# Nanobody substitutions against a carrier domain-containing protein

The target was a carrier domain-containing protein from the Rhizobium/Agrobacterium group.

Target sequence: MEIGLIKDALTQGINDNFGILIADDNAGIPFRQISELNFDSLRALEFVEMVEILFDFRIDLYSDDVQTNFRDLNTLALLCKRKLDDAAVFTRA

Starting nanobody, numbered sequentially: QLQLVESGGGLVQAGGSMRLSCAASRNIAHDLVGWHRQAPGKQRELVAKIYWPLLLYADSVKGRFTISRDNTKNTVYLQMNSLKVEDTAVYYCAAFDLGLGKEYWGQGTQVTVSS

The two are predicted to dock like this:
Amino acid sequence: MEIGLIKDALTQGINDNFGILIADDNAGIPFRQISELNFDSLRALEFVEMVEILFDFRIDLYSDDVQTNFRDLNTLALLCKRKLDDAAVFTRA
Amino acid sequence: QLQLVESGGGLVQAGGSMRLSCAASRNIAHDLVGWHRQAPGKQRELVAKIYWPLLLYADSVKGRFTISRDNTKNTVYLQMNSLKVEDTAVYYCAAFDLGLGKEYWGQGTQVTVSS
């Protein structure tokens, strides 16, 4: 699955879940620095649940290094791509 | 509150085709919508889901089934081609409202594939 589709799905999911639109120009801004997200440890777990629901895979907080990989939209999309590339199931519009 | 109504199930010969419909009581363009199935004695499993632009399929149905959505009719479809006896199951439509964190299920529709 192409990284652009993954980023589009994440952007839509964040907007539908939390009402926040992260523009393409802002994909590298850490979630913790986006004040409207209120990105704390609880919100990070909500992002994990969202990602699991969107892509139908499991996130392990340690082996998937959530602290590092849930930094910004770009790092999160790369983690999702790696996990989707390891799975037999894939998506495209 | 969201209501989902499945239709289109029935009896079909192996190798045949069938289209299932899931009519929603409201706009579901922003919901994660999927088809699940449960064969006798087995756990319910994901068949396909749509959260545009994402489409996901189980390996067992990839290339044979197509999920699609018509937002003007608040309806999600599952086109099932090249049906096999192992596709026999009750098929359920489910929608997940990401903003509310709430999941809604239809009543299910039986699909029976005869050899």

All structures and outcomes were computed predictions, and none was confirmed by experiment.

## Step 1: Tryptophan for Phe96, tyrosine for Leu98

With tryptophan in place of Phe96 and tyrosine in place of Leu98, the predicted complex was far looser than with the starting design, the first reference. These binder CDR3 residues had rested against target Ile53 and Asp16, respectively. The variant could not be placed confidently, and neither enlargement could be blamed separately. Both were dropped.

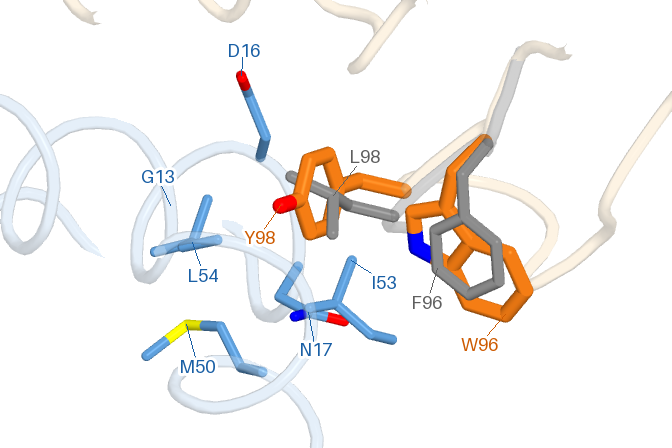
Trp96 and Tyr98 (orange) overlaid on the earlier pose, with the old side chains in gray and target residues, including Asp16 and Ile53, in blue. Dashes in these pictures mark polar contacts in a single prediction; a bond that most other predictions lack is treated as absent in the text.

## Step 2: Phenylalanine for Leu54, aspartate for Gly99

Given phenylalanine in place of Leu54 and aspartate in place of Gly99, the binder's hold was predicted to loosen greatly. Its Leu54, in CDR2, had contacted target Met1, Ala9 and Phe55, while Gly99 grazed target Asp16. Crowding or charge repulsion was plausible, but no reliable pose emerged to distinguish them. The reference stood.

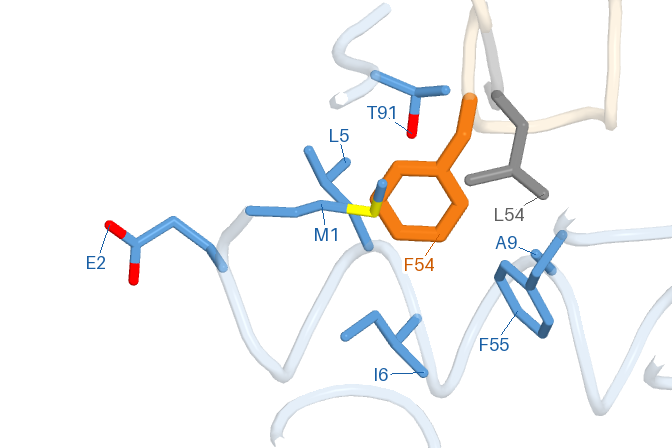
Phe54 overlaid on the earlier pose, near target Met1, Ala9 and Phe55.

## Step 3: Glycine for Trp52

Glycine in place of Trp52 gave a better predicted binder, which became the reference. Both residues only brushed target Gln12 from CDR2, and neighboring binder Pro53 lost its contact with target Leu5. The indole had apparently contributed little, but the contacts did not explain the gain.

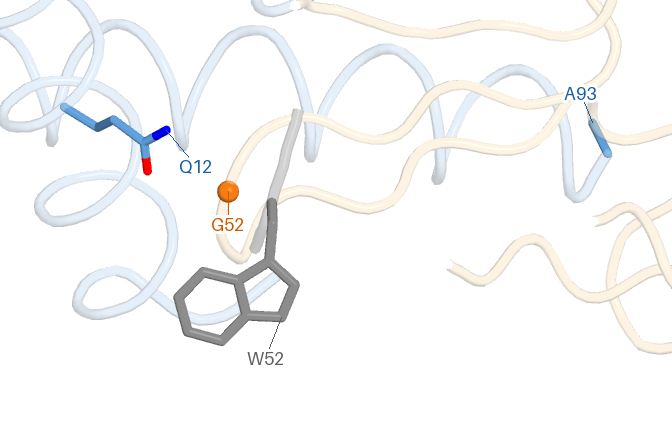
Glycine in place of Trp52, near target Gln12.

## Step 4: Glutamate for Pro53

With glutamate in place of Pro53, predicted affinity rose above the reference, and the substitution was kept. Proline had lain against target Asp8, whereas glutamate scarcely reached target Leu5. No new bond accounted for the improvement; removing proline's backbone constraint may have let CDR2 settle more comfortably.

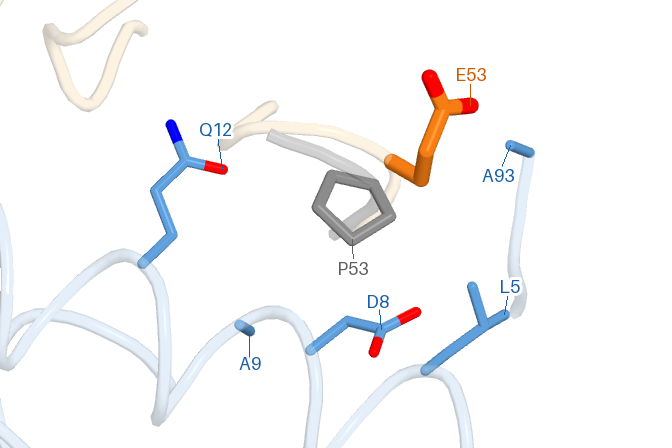
Glutamate in place of Pro53, near target Leu5 and Asp8.

## Step 5: Arginine for Leu55

The modelled complex bearing arginine in place of Leu55 was about as tight as the reference. Either side chain made only glancing contact with target Met1, suggesting that this CDR2 position was peripheral enough to tolerate a charge. Leucine was retained.

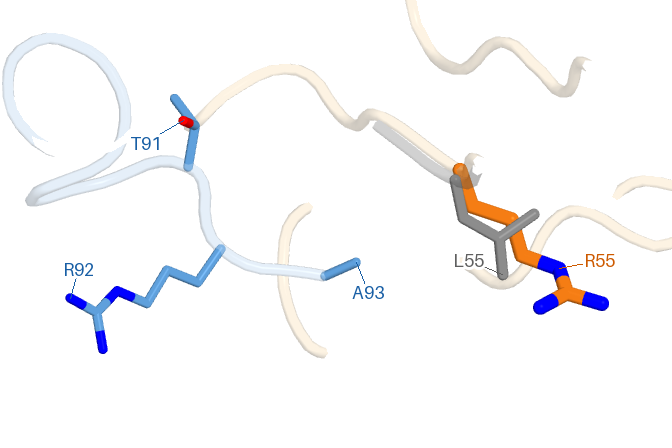
Arginine in place of Leu55, with target Thr91, Arg92 and Ala93.

## Step 6: Valine for Leu56

With valine in place of Leu56, the binder's hold was expected to loosen. This CDR2 leucine had packed against target Phe55; the shorter valine only skimmed target Leu54 and Asp56. Binder Lys49 gained a hydrogen bond to the backbone of target Leu54, apparently too little to repay the lost hydrophobic contact. Leucine stayed.

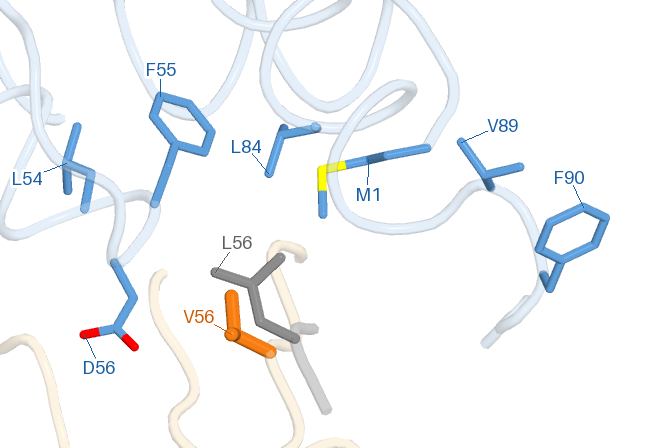
Valine in place of Leu56, near target Leu54, Phe55 and Asp56.

## Step 7: Arginine for Leu54

Arginine in place of Leu54 made a worse predicted binder and was set aside. The pose changed: instead of meeting target Met1, Ala9 and Phe55, the side chain lay against target Val48 and Leu61, forming a salt bridge with Glu52 close to the like-charged Arg58. The original nonpolar patch probably accommodated a charge poorly.

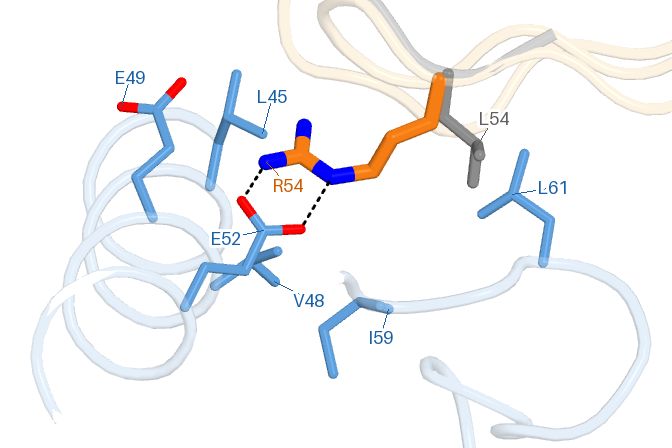
Arg54 near target Val48, Glu52 and Leu61, with the old binder overlaid on the new pose.

## Step 8: Arginine for Gly52

With arginine in place of Gly52, computed affinity sank far below the reference. Where glycine had hardly touched target Gln12, arginine packed against it, hydrogen-bonded to it and formed a salt bridge with target Asp16. Binder Leu98, however, lost contact with target Asn17. These changes did not readily explain so large a decline. Glycine remained.

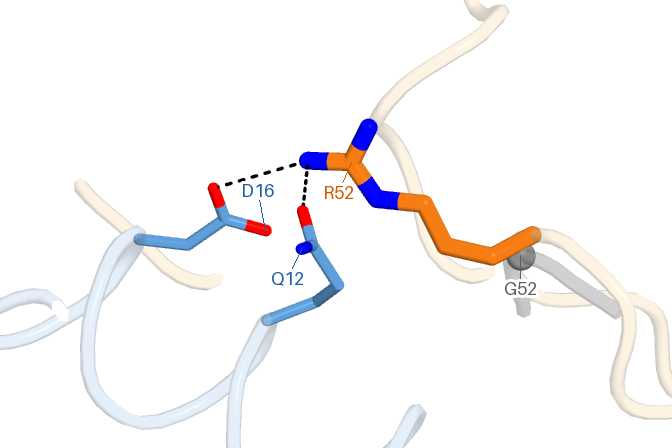
Arginine in place of Gly52, beside target Gln12 and Asp16.

## Step 9: Tryptophan for Lys49

The predicted complex with tryptophan in place of Lys49 was much looser than the reference. This CDR2 lysine had made a salt bridge with target Asp56 and a hydrogen bond to the backbone of target Ile53. A bulky, neutral indole presumably could not reproduce that pairing. The variant had no dependable pose and was discarded.

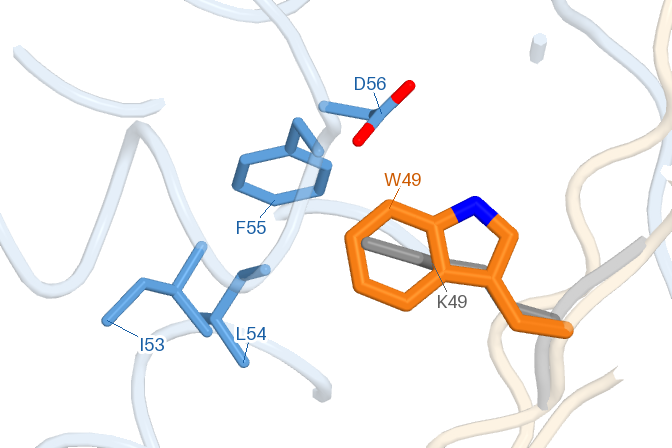
Trp49 overlaid on the earlier pose, near target Ile53 and Asp56.

## Step 10: Alanine for His30

Given alanine in place of His30, the binder's grip was predicted to weaken. The CDR1 histidine had leaned on target Asp16 and hydrogen-bonded to it. Alanine's methyl group, which cannot make that bond, only grazed target Gln12 and Asp16, a likely reason for the loss. Histidine was kept.

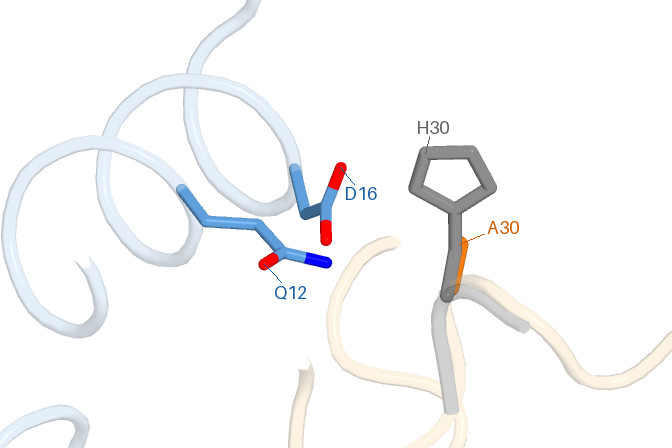
Alanine in place of His30, near target Gln12 and Asp16.

## Step 11: Valine for Tyr51

Valine in place of Tyr51 produced a far worse predicted binder. From CDR2, tyrosine had packed against target Ala9, Gln12, Gly13 and Leu54, hydrogen-bonding to Asp16 and the backbone of Gln12 and Gly13. Valine probably lacked both the reach and the polar tip needed at this helix. Its pose was uncertain, and the reference stood.

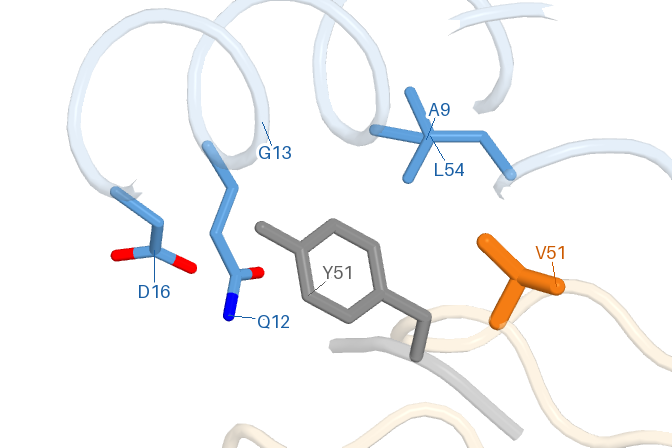
Valine in place of Tyr51, with target Gln12, Gly13, Asp16 and Leu54.

## Step 12: Asparagine for Gly52

With asparagine in place of Gly52, modelled affinity fell below the reference, so glycine stayed. Asparagine kept the faint contact with target Gln12 and added another with target Asp8, but its amide gained no hydrogen bond to either. Such small differences left the decline unexplained.

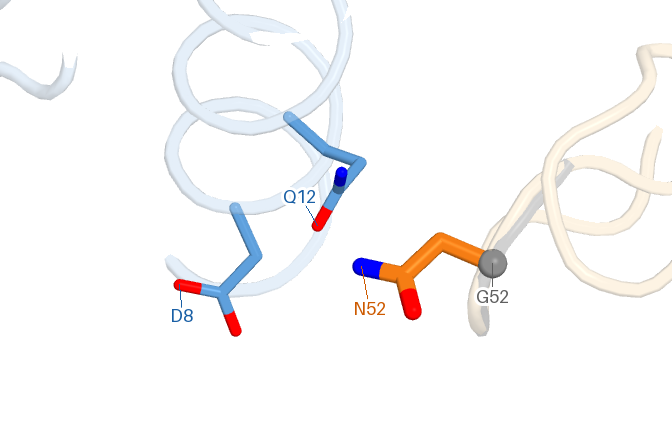
Asparagine in place of Gly52, near target Asp8 and Gln12.

## Step 13: Asparagine for Tyr51

The complex bearing asparagine in place of Tyr51 was predicted to be far looser, and the substitution was dropped. No trustworthy pose emerged. Although asparagine can form hydrogen bonds, it was probably too short to reach target Gln12, Gly13 and Asp16 as tyrosine had, and it offered no ring for packing.

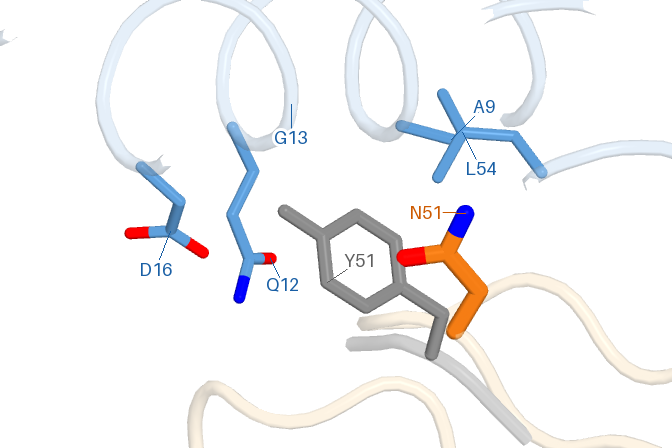
Asn51 overlaid on the earlier pose, near target Gln12, Gly13 and Asp16.

## Step 14: Tryptophan for Lys49, glutamine for Tyr51

With tryptophan in place of Lys49 and glutamine in place of Tyr51, the binder's hold was expected to slacken sharply. The pair removed both the charge facing target Asp56 and the ring against the target helix, leaving the pose unresolved. Trp49 had been very damaging alone, so glutamine's share was unknown. Neither was kept.

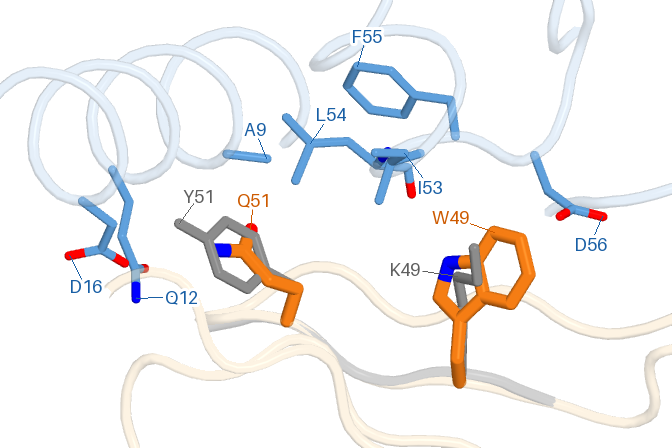
Trp49 and Gln51 overlaid on the earlier pose, near target Asp16, Ile53 and Asp56.

## Step 15: Histidine for Phe96, arginine for Gly101

Histidine in place of Phe96 with arginine in place of Gly101 gave a better predicted binder and a new reference. In CDR3, histidine preserved the packing against target Ile53, while arginine reached target Glu46 from a position that had lacked steady contact. Binder Leu98 lost contact with target Asn17. The new Arg101–Glu46 salt bridge plausibly helped, but neither substitution was tested alone.

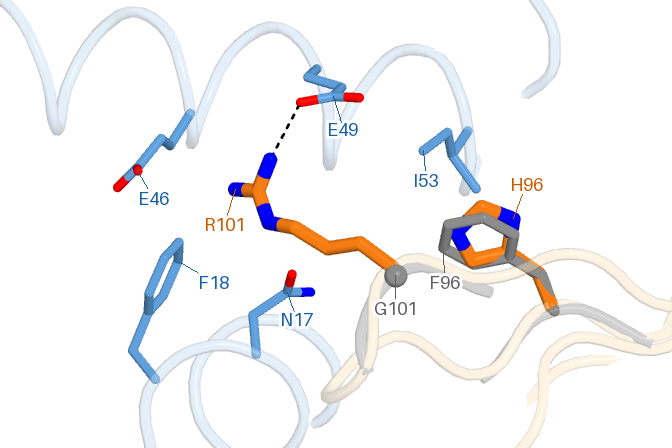
His96 and Arg101 in place of phenylalanine and glycine, near target Ile53 and Glu46.

## Step 16: Tyrosine for Gly52, threonine for Leu55

With tyrosine in place of Gly52 and threonine in place of Leu55, predicted affinity climbed above the reference, and both were carried forward. Tyrosine turned a faint contact with target Gln12 into packing and hydrogen-bonded to both Gln12 and Asp16. Leucine had rested on target Arg92 in this reference; threonine merely brushed target Met1. Binder Leu56 gained contact with that methionine, while binder His30 lost its hydrogen bond to target Asp16. The credit could not be divided between the substitutions.

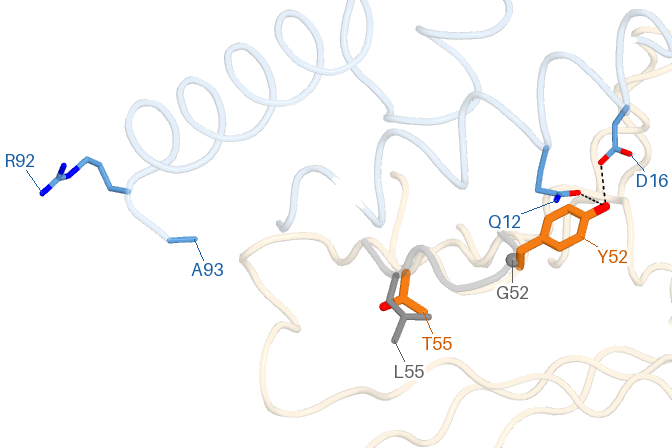
Tyr52 and Thr55 in place of glycine and leucine, with target Gln12, Asp16 and Arg92.

## Step 17: Alanine for Gly99

The computed complex with alanine in place of Gly99 was about as tight as the reference. This CDR3 glycine had shared a backbone-to-backbone hydrogen bond with target Asp16, which alanine only grazed. That bond therefore seemed dispensable, although glycine was retained.

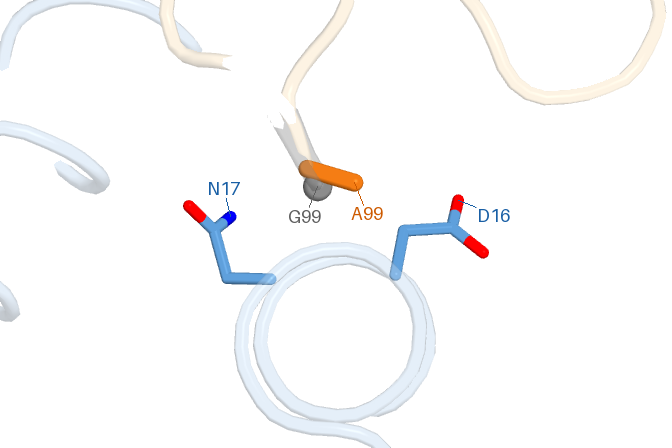
Alanine in place of Gly99, near target Asp16 and Asn17.

## Step 18: Glutamine for Tyr51, phenylalanine for Arg101

Given glutamine in place of Tyr51 and phenylalanine in place of Arg101, the binder's hold was predicted to weaken greatly. The variant lacked the ring against target Gln12 and Gly13 and the charge paired with target Glu46, and it could not be positioned reliably. Other substitutions of Tyr51 suggested that losing it might suffice, but the effects were not separated. The reference stood.

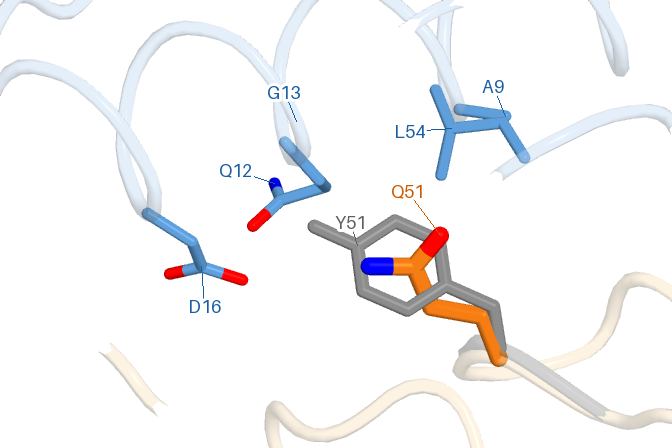
Gln51 overlaid on the earlier pose, near target Gln12, Gly13 and Asp16.

## The final design

The best design was the reference from step 16, predicted to bind far better than the start. It carried Tyr52, Glu53, Thr55, His96 and Arg101.

Final sequence: QLQLVESGGGLVQAGGSMRLSCAASRNIAHDLVGWHRQAPGKQRELVAKIYYELTLYADSVKGRFTISRDNTKNTVYLQMNSLKVEDTAVYYCAAHDLGLRKEYWGQGTQVTVSS

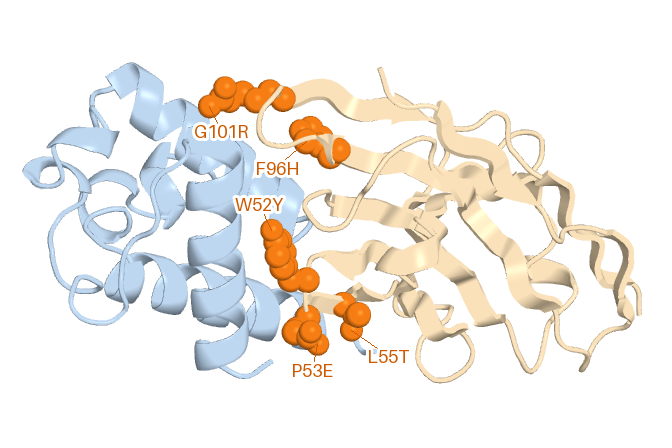
The final complex, with the target pale blue, the binder pale orange and side chains that differ from the start as orange spheres.

## What the predictions favored

The predictions favored an interface centered on CDR2. Binder Tyr51 supplied a ring and hydrogen bonds at the target helix carrying Gln12, Gly13 and Asp16, while binder Lys49 offered a positive charge to target Asp56. Every variant lacking either fared far worse. Leucines at binder positions 54 and 56 suited the nonpolar surface around target Met1 and Phe55.

Around this core, binder Leu32 and His96 covered target Ile53, and binder Leu98 met target Asp16 and Asn17. Arg101, opposite target Glu46, was favored together with His96, as was Tyr52 together with Thr55. Glutamate was preferred to proline at binder position 53, and histidine to alanine at 30, at least before Tyr52 was present. Positions 55 and 99 tolerated some change.

The predictions argued against shortening binder residues 51 or 56, putting a positive charge at 54, or placing tryptophan at 49. They also disfavored enlarging 96 and 98 together and combining Phe54 with Asp99. At position 52, asparagine and especially arginine fared worse than glycine, the arginine despite a new salt bridge, so added contacts alone did not ensure tighter predicted binding.